Interviewer: The target is a prolyl 4-hydroxylase alpha subunit domain-containing protein from the rotifer Adineta steineri, and the sequence may be only one domain of it. The binder is a minibinder of 77 residues.
Target sequence: MQYLIKLAEKKFRPSKVGTPDGKVAVSKNRTSSTAAIKRHQTPVVQCIERRFAQFQGDVDVDSMEPFQVVKYTNDQQYTPHYDWMKDPNNIKIGGQRVTTYFTYLQANCSMGETEFVMIPFNKTFHERFCDILVCDENASEHGIRFRPISGNTIFWYNMDEYGQADNFTLHAGRPPGENGTKIGLNVWTRLEKFSMSAIEQWQRSLEAHEA
Starting binder sequence: MSLLLFINVLIFISRKGKIYEITEKGIKGDEDTDDTKTEKVTNSNGKEVKVNTSGIDPDDLEEVKRMLRAFLDSLDS

Modelled complex:
């Protein structure tokens, strides 16, 4: 975990969100900081890439986006959203995001849950998962909320059975709280492989942001 | 390699909104039952873990077993 954090620590920039017109922008809906890890940057990065591909049934690592390290402090958050993209120009490069892995790399915080707002907490079904979920007296007023525990990884499909955004995947990165820090890892896999020219363009874009 | 310590718990959210908790001990599924129906999941190095399949949605079963195998393989590297 510290290895990826060290790779990212000088590359953090204000997080951006995609817009329908094919641009990316800083938004009040996502106030975290993010850093991209260049694909295949080191032998260790390559090993981690292969591991996540194996978890998905040996998907092609060339279908995976560069790892995104995300850092939240204090009241920073990402309001409810889908990882499913709406930008047709981004979708042309490698297709739609099929899967997400979100790993907690560091969790020095009292809050900072990942909430799946469309999956209501139900004590009957979810009390057996209180080692990974928030199960307080108010839990039934919320979606399920995954506790930020270092080494815990959440995996889901962004597509439903009809090829549309899966409604259950609407989720939020909740604030870590005062003096809290949460560092996560986003691993996105696309429907298709990136072309070699798209890989080169993607890498040039990452390098331009490294200054 | 610190990758073995990297992921301690793999959590799968299915398209039906069901939760599976995958660890070195096996799979904790959507329902806790007293049914004794079990299967062995064996990784590429012969490591075996028993899984209670009675609490696992049949539509998710093969996928969560594959995830457990991949998780166990990650611990052996």
């Amino acid at each position: 975990m510290q290895y990826l954090i060290k790779l990212a620590e000088k590359k953090f920039r204000p997080s951006k969100v995609g817009t329908p017109d094919g641009k990316v922008a800083v938004s009040k809906n996502r106030t975290s900081s993010t850093a991209a890890i260049k694909r295949h940057q080191t032998p260790v990065v390559q090993c981690i890439e292969r591991r996540f591909a194996q978890f998905q049934g040996d998907v092609d690592v060339d279908s995976m986006e560069p790892f995104q390290v995300v850092k939240y402090t204090n009241d920073q958050q990402y309001t409810p959203h889908y990882d499913w993209m709406k930008d047709p120009n981004n979708i042309k490069i490698g297709g739609q995001r099929v899967t997400t892995y979100f790993t907690y790399l560091q969790a020095n915080c009292s809050m900072g849950e990942t909430e799946f707002v469309m999956i209501p907490f139900n004590k009957t079904f979810h009390e057996r998962f209180c080692d990974i979920l928030v199960c307080d007296e108010n839990a039934s007023e919320h979606g399920i909320r995954f506790r930020p525990i270092s080494g815990n990884t959440i995996f889901w499909y962004n597509m439903d059975e009809y090829g549309q955004a899966d409604n259950f995947t609407l989720h939020a990165g909740r604030p870590p709280g005062e003096n809290g820090t949460k560092i996560g890892l986003n691993v996105w896999t696309r429907l298709e492989k990136f072309s070699m020219s798209a890989i080169e363009q993607w890498q040039r874009s990452l390098e331009a942001h490294e200054a | 390699m610190s990758l073995l310590l990297f992921i301690n718990v793999l959590i799968f959210i299915s398209r039906k909104g069901k939760i599976y908790e995958i660890t070195e001990k096996g799979i904790k599924g959507d329902e806790d039952t007293d049914d004794t129906k079990t299967e062995k999941v064996t990784n590429s190095n012969g490591k075996e873990v028993k899984v209670n399949t009675s609490g696992i949605d049949p539509d998710d079963l093969e996928e969560v077993k594959r995830m457990l195998r991949a998780f166990l393989d990650s611990l052996d590297s």
What does the target do, and where does the binder sit?

Designer: Enzymes of this family hydroxylate prolines in other proteins. The modelled site has three parts: a helix with Cys47, Ile48, Arg51, Phe52 and Phe55; a strand running from Gly151 to Tyr157; and a loop around Arg128, Phe129 and Asp131. The binder's first strand pairs with the target strand, its last helix lies near Arg51 and Phe55, and its Lys28 reaches the loop. Both the structures and the verdicts on binding are calculated; nothing here has been measured.

Interviewer: The starting design is the first reference. Trial 1 is E31Y, in a binder loop near the target's Arg128. What happens?

Designer: It is predicted to be tolerated, with no real change, so the reference stays. Glu31 uses its backbone, not its side chain, to hydrogen-bond Arg128. With Tyr31 that bond goes, but the backbone of the binder's Asp30 makes one to the same residue, which may be why little changes.

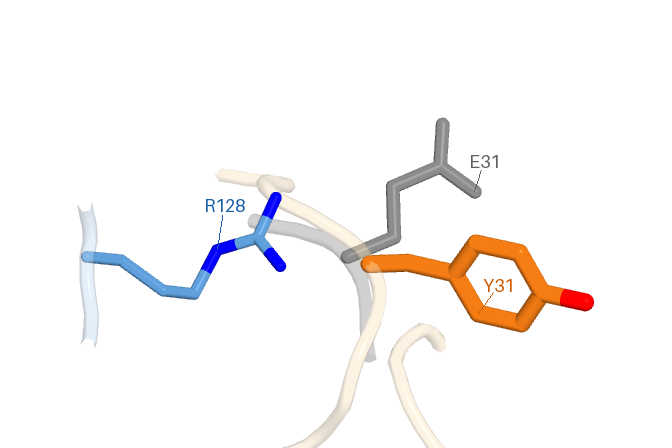
E31Y beside the target's Arg128, with the old side chain in gray, the new one in orange and the target in blue. Dashes in these pictures mark polar contacts in a single prediction; some don't hold up in repeat predictions, and the text doesn't count them.

Interviewer: Trial 2 pairs F12Y, on the first strand, with A70L, on the helix. How does the pair do?

Designer: The calculation is indifferent, and the reference is kept. Tyr12 still packs against the target's Phe155 and Tyr157, as Phe12 did, and Leu70 still meets Phe55, as Ala70 did. Both sites keep their partners, which fits a neutral result, though the pair can't show what either mutation does alone.

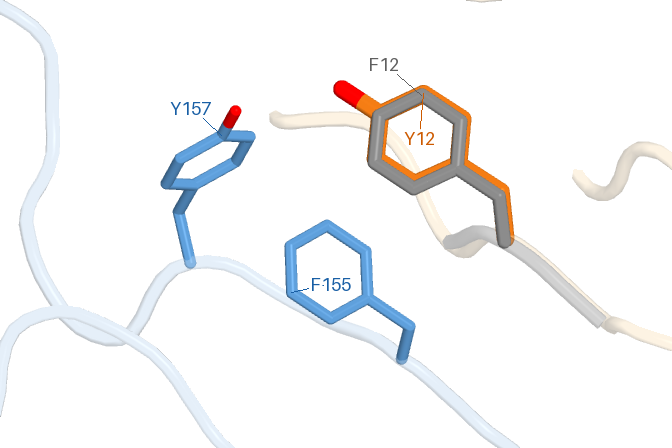
F12Y next to Phe155 and Tyr157 of the target.

Interviewer: Trial 3 is D73W, on the helix near the target's Arg51. Does the large ring suit that spot?

Designer: No, it is disfavored by the calculation, and Asp73 stays. Asp73 makes only slight contact with Arg51, whereas Trp73 packs against it. Meanwhile the binder's Leu3 loses Ile48 and its Arg66 loses Gln56. One plausible cost is the removal of a negative charge close to a positive arginine.

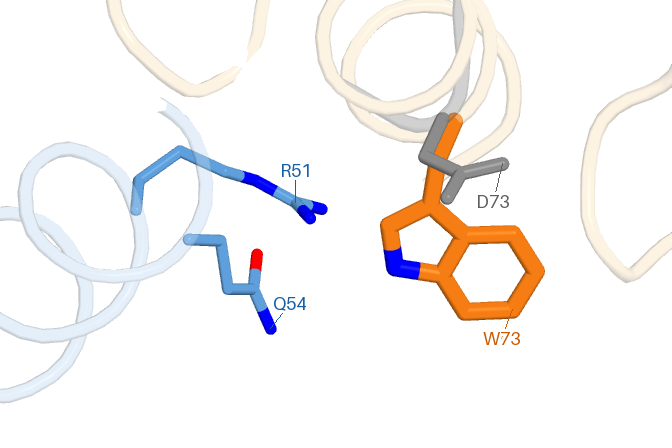
D73W near the target's Arg51 and Gln54.

Interviewer: Trial 4 is N8D, in the loop just before the first strand. What does the acid do there?

Designer: This mutation is predicted to be advantageous, and N8D enters the reference. The backbone pairing with the target's Gly151 is the same before and after, and Asp8 also packs against that glycine. Elsewhere, Leu4 gains Cys47 and Arg15 gains Glu161, while Leu3 loses Ile48. These small shifts don't clearly explain the gain.

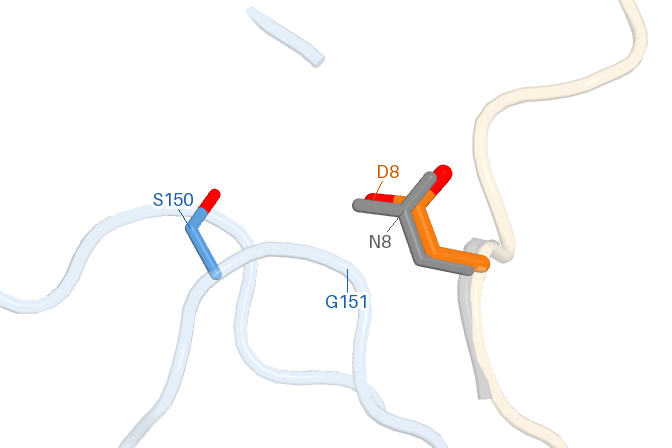
N8D alongside Ser150 and Gly151 of the target.

Interviewer: Trial 5 joins D30E, in the loop by Arg128 and Phe129, with S74L, on the helix by Arg51 and Phe55. Where does that land?

Designer: Level with the reference, which doesn't change; the pair is tolerated. Asp30 and Ser74 both touch the target only lightly. Glu30 packs on Phe125 and Phe129 and hydrogen-bonds His126, while Leu74 packs on Arg51 and Phe55. Arg15 loses Glu161 and Arg66 loses Gly57, which may offset the new contacts.

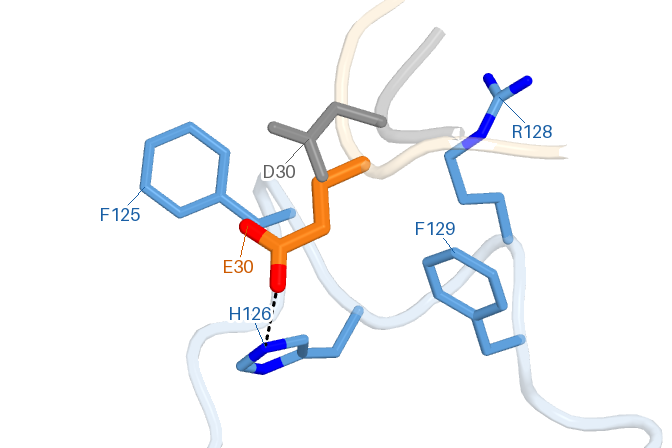
D30E among the target's Phe125, His126, Arg128 and Phe129.

Interviewer: Trial 6 is K28D, which reverses the charge at the residue facing the target's loop. What is the verdict?

Designer: Damaging, by prediction, so Lys28 remains. Lys28 forms a salt bridge with the target's Asp131, and its side chain hydrogen-bonds the backbone of Arg128. Asp28 gives up both and forms a salt bridge with Arg128 instead. A likely reason is that an acid cannot pair with Asp131 and should be repelled by it.

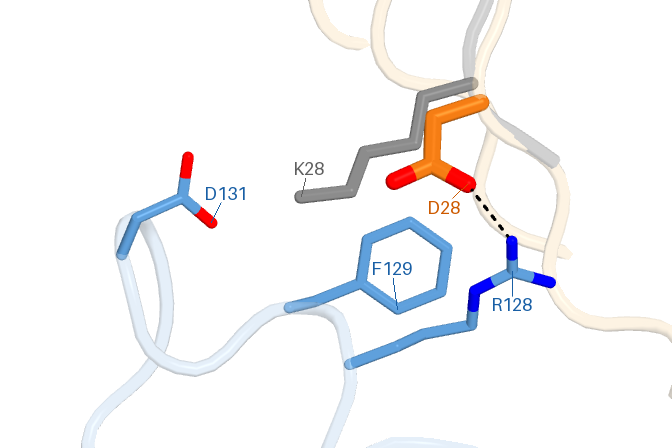
K28D facing Arg128, Phe129 and Asp131 of the target.

Interviewer: Trial 7 is F6N, a polar residue in place of a Phe that meets Ile48, Phe52 and Leu105 of the target. How does it fare?

Designer: It comes out about even, so it is tolerated but not adopted. Phe6 also packs on Met1, Thr103 and Leu185, and Asn6 loses nearly all of this, keeping slight contact with Met1 and Gly151. The neighboring Leu5, however, now packs on Ile48 and Phe52, which may make up for much of the lost greasy surface.

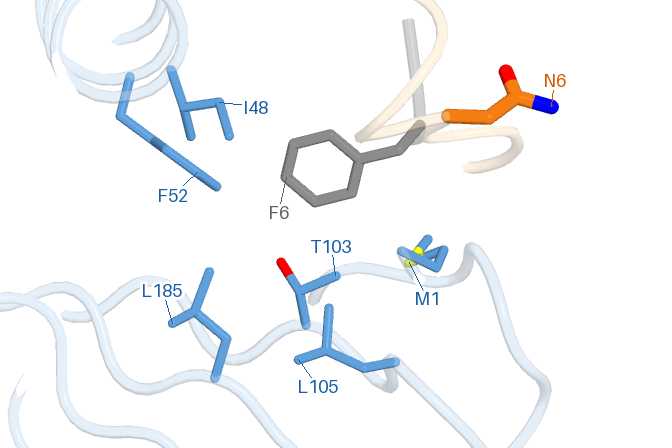
F6N near the target's Met1, Ile48, Phe52, Thr103, Leu105 and Leu185.

Interviewer: Trial 8 is I11W, in the middle of the first strand, where Ile11 packs on Ile132, Phe146 and Ile154. Is there room for Trp?

Designer: Apparently not: the mutation is predicted to be severely damaging, and Ile11 stays. Trp11 keeps the same three packing partners and the backbone pairing with Thr153 and Phe155. The losses are next door, where Val9 no longer pairs with Gly151, Asp8 no longer packs on it, and Ile7 leaves Thr153. Trp is much bulkier than Ile, so crowding is the likely cause.

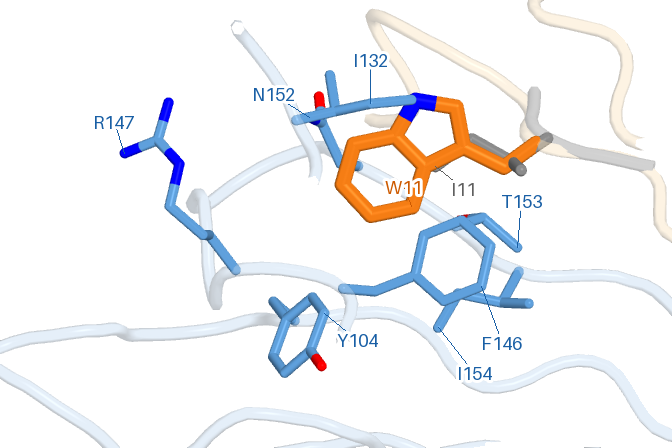
I11W with the surrounding target residues, among them Ile132, Phe146, Thr153 and Ile154.

Interviewer: Trial 9 combines L4F, near the target's Cys47, with D8L, at Gly151. What does the calculation say?

Designer: It disfavors the pair, and neither mutation is kept. Phe4 swaps Cys47 for Val44. Leu8 retains both the backbone pairing and the packing at Gly151, and Arg15 loses Glu161. Position 8 has now lost its acid, which may matter, but the blame can't be divided between the two.

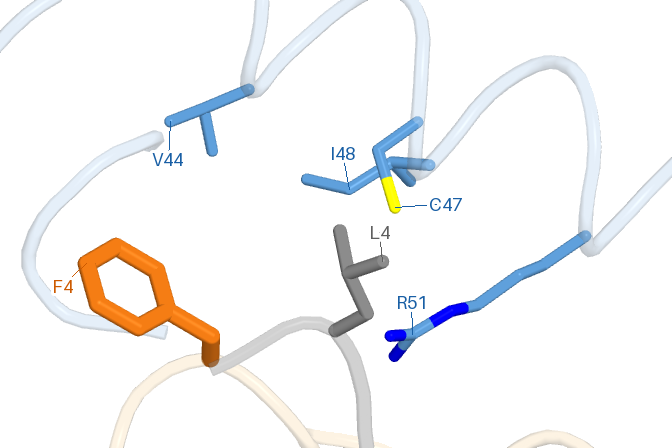
L4F close to Val44, Cys47, Ile48 and Arg51 of the target.

Interviewer: Trial 10 returns to the loop contact with K28E, a longer acid than Asp. Does the length help?

Designer: Not enough, since K28E is also predicted to be damaging, and Lys28 is retained. Glu28 still packs on Arg128 and Phe129 and forms a salt bridge with Arg128, but the bridge to Asp131 and the bond to the backbone of Arg128 are gone. The binder's Asp32 loses its own salt bridge with Arg128 as well. As with Asp28, the negative charge near Asp131 is the probable problem.

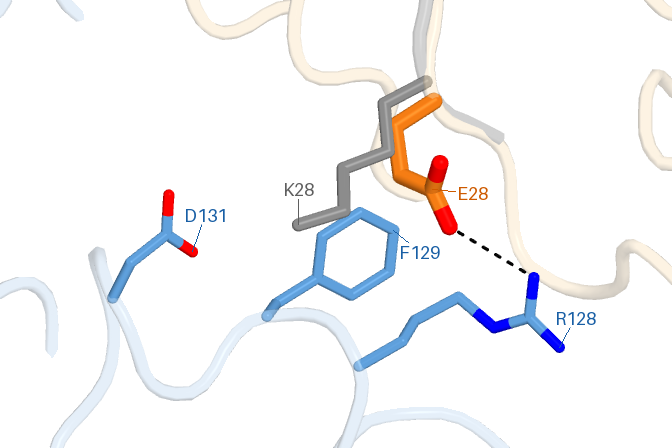
K28E at the target's Arg128, Phe129 and Asp131.

Interviewer: Trial 11 is S74Y, on the helix facing Arg51 and Phe55. What does the ring bring?

Designer: A predicted advantage, so S74Y joins N8D in the reference. Ser74 only grazes Arg51 and Phe55, while Tyr74 packs on both. Leu3 gains the target's Tyr3 and Val44, though Ile7 loses Thr153 and Ser77 loses its hydrogen bond to Arg51. The larger aromatic surface against Phe55 is a reasonable explanation.

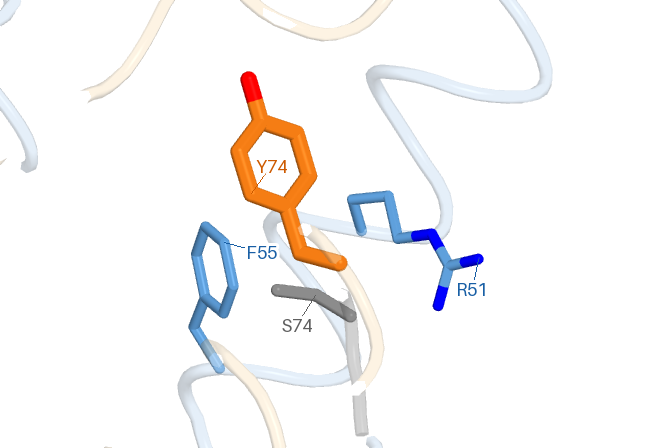
S74Y against Arg51 and Phe55 of the target.

Interviewer: Trial 12 takes L4V together with R66Y, the latter on the helix by Gly57. What is the result?

Designer: The calculation disfavors it, and the reference holds. On paper the contacts improve: Val4 keeps Cys47 and adds Ile48, Tyr66 still packs on Gly57 and hydrogen-bonds the backbone of Gln54 and Gly57, and Ser77 regains Arg51. The contacts therefore don't explain the loss, and the pair doesn't show which mutation causes it.

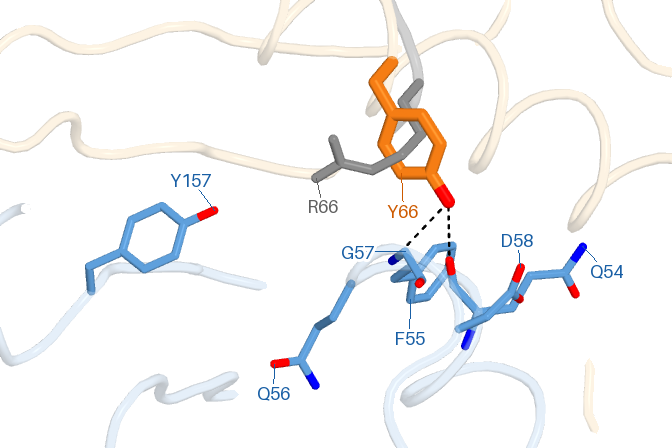
R66Y near the target's Gln54, Gly57 and Tyr157.

Interviewer: Trial 13 sets I19Y, on the second strand by Phe129 and Ile144, beside F71M, on the helix by Phe55. How do they do?

Designer: Together they are predicted to be badly damaging, and both are dropped. Tyr19 has no lasting contact with the target, whereas Ile19 packs on Phe129 and Ile144. Met71 leaves Phe55 for the target's Tyr3. Losing the greasy contact at position 19 may contribute, but the two effects aren't separated.

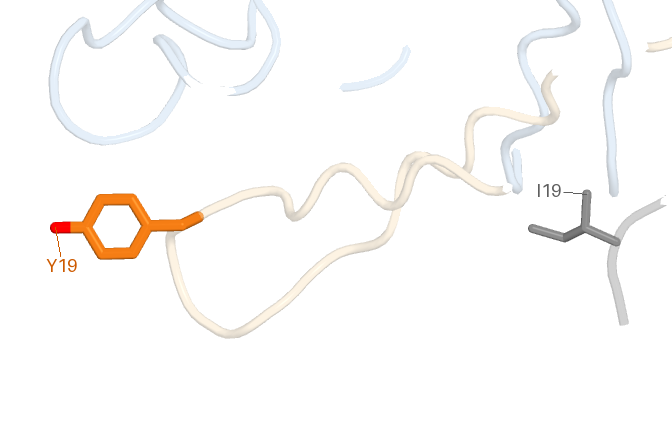
I19Y, with the old binder laid onto the new pose; no target residue is close enough to be drawn.

Interviewer: Trial 14 tries L4F again, now with R15M, near Tyr157 and Asp160. Does this pairing work?

Designer: It is predicted to be damaging, so Leu4 and Arg15 stay. Phe4 keeps Cys47 and adds Val44. Met15 still packs on Tyr157 and Asp160, but it loses the hydrogen bond that Arg15's side chain makes to the backbone of Met159. That lost polar contact is a possible reason, with L4F not ruled out.

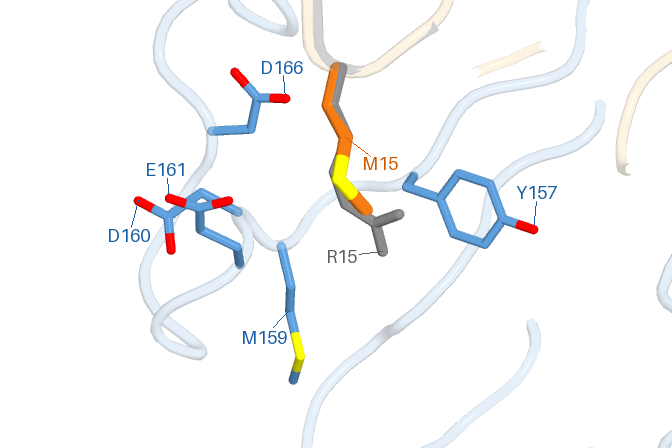
R15M by Tyr157, Met159, Asp160 and Glu161 of the target.

Interviewer: Trial 15 swaps one greasy residue for another at two sites, F6L and I19M. Is that a safe exchange?

Designer: Not by this calculation, which disfavors the pair and leaves the reference alone. Leu6 leaves Gln2, Ile48, Thr103 and Leu105 for Met1, Leu4 and Phe52. Met19 keeps Phe129, loses Ile144 and gains His126, Leu133 and Phe146. Leu3 also loses Tyr3 and Val44. The shifted packing may be at fault, but neither mutation can be singled out.

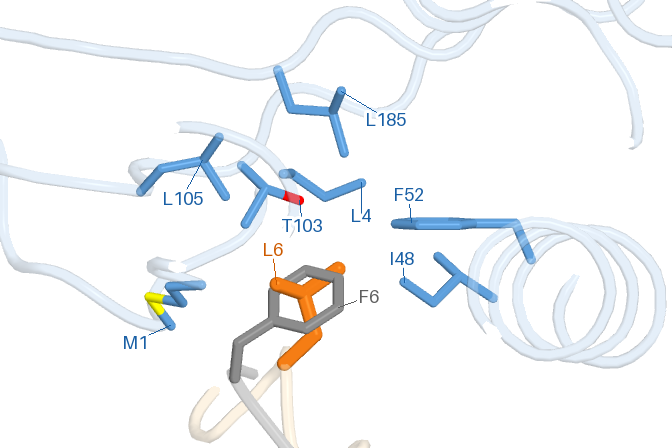
F6L among target residues including Ile48, Phe52, Thr103 and Leu105.

Interviewer: Trial 16 combines G17N, on the second strand near Ile119 and Phe168, with S77D, at the chain's end near Arg51. What comes of it?

Designer: The pair is predicted to be advantageous, and both mutations are carried forward. Gly17 and Ser77 each make only slight contact. Asn17 packs on Ile119 and Phe168, and Asp77 forms a salt bridge with Arg51, while Ile19 loses Ile144. Opposite charges at Arg51 offer a sensible reason, but the share owed to each mutation is unknown.

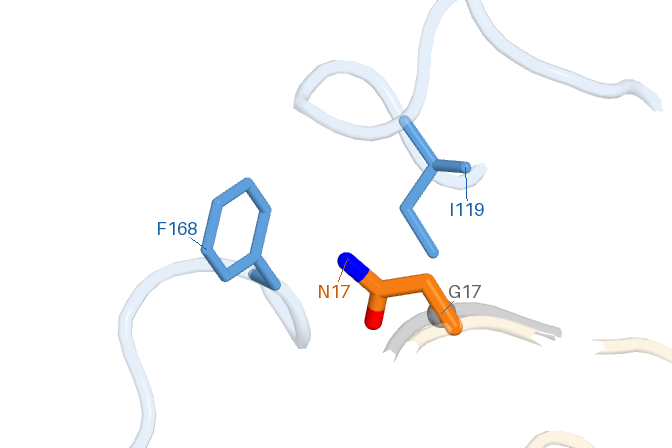
G17N beside the target's Ile119 and Phe168.

Interviewer: Which design stands as the overall best, and how does it compare with the start?

Designer: The reference after trial 16, carrying N8D, G17N, S74Y and S77D. It is predicted to be a large improvement on the starting design, and its modelled interface is a confident one.
Final binder sequence: MSLLLFIDVLIFISRKNKIYEITEKGIKGDEDTDDTKTEKVTNSNGKEVKVNTSGIDPDDLEEVKRMLRAFLDYLDD

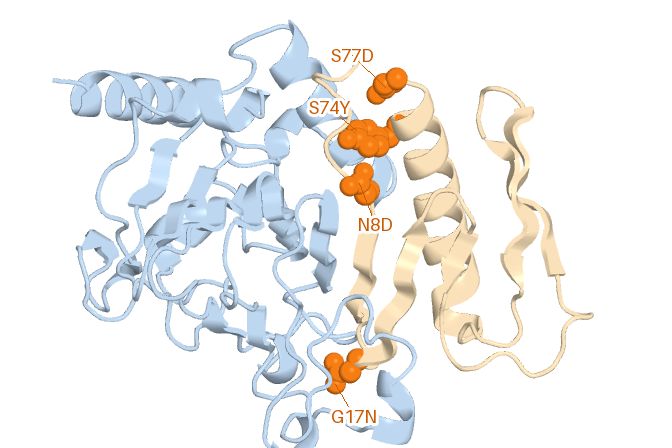
The whole final complex, with the target in pale blue, the binder in pale orange and the side chains that differ from the start as orange spheres.

Interviewer: What, then, does this target want from a binder?

Designer: The predictions favor a first strand that pairs through its backbone with Gly151, Thr153 and Phe155, with a mid-sized greasy residue such as Ile at position 11; Trp there is strongly disfavored. Position 28 needs a positive charge to meet Asp131, as both acids are predicted to be damaging. Asp is favored over Asn at position 8.

On the helix, Tyr at position 74 suits Arg51 and Phe55, while Trp at position 73 does not help. Asp77 and Asn17 look useful, but only as a pair. Some positions are forgiving: Tyr31 is tolerated, and so is Asn6, even though Leu6 sits in a disfavored pair.

Leu4, Arg15, Ile19, Arg66 and Phe71 are best left alone for now. Every change tried at them falls in a disfavored pair, so the caution is fair but the cause is unsettled. More contacts alone are no guide either, as trial 12 shows.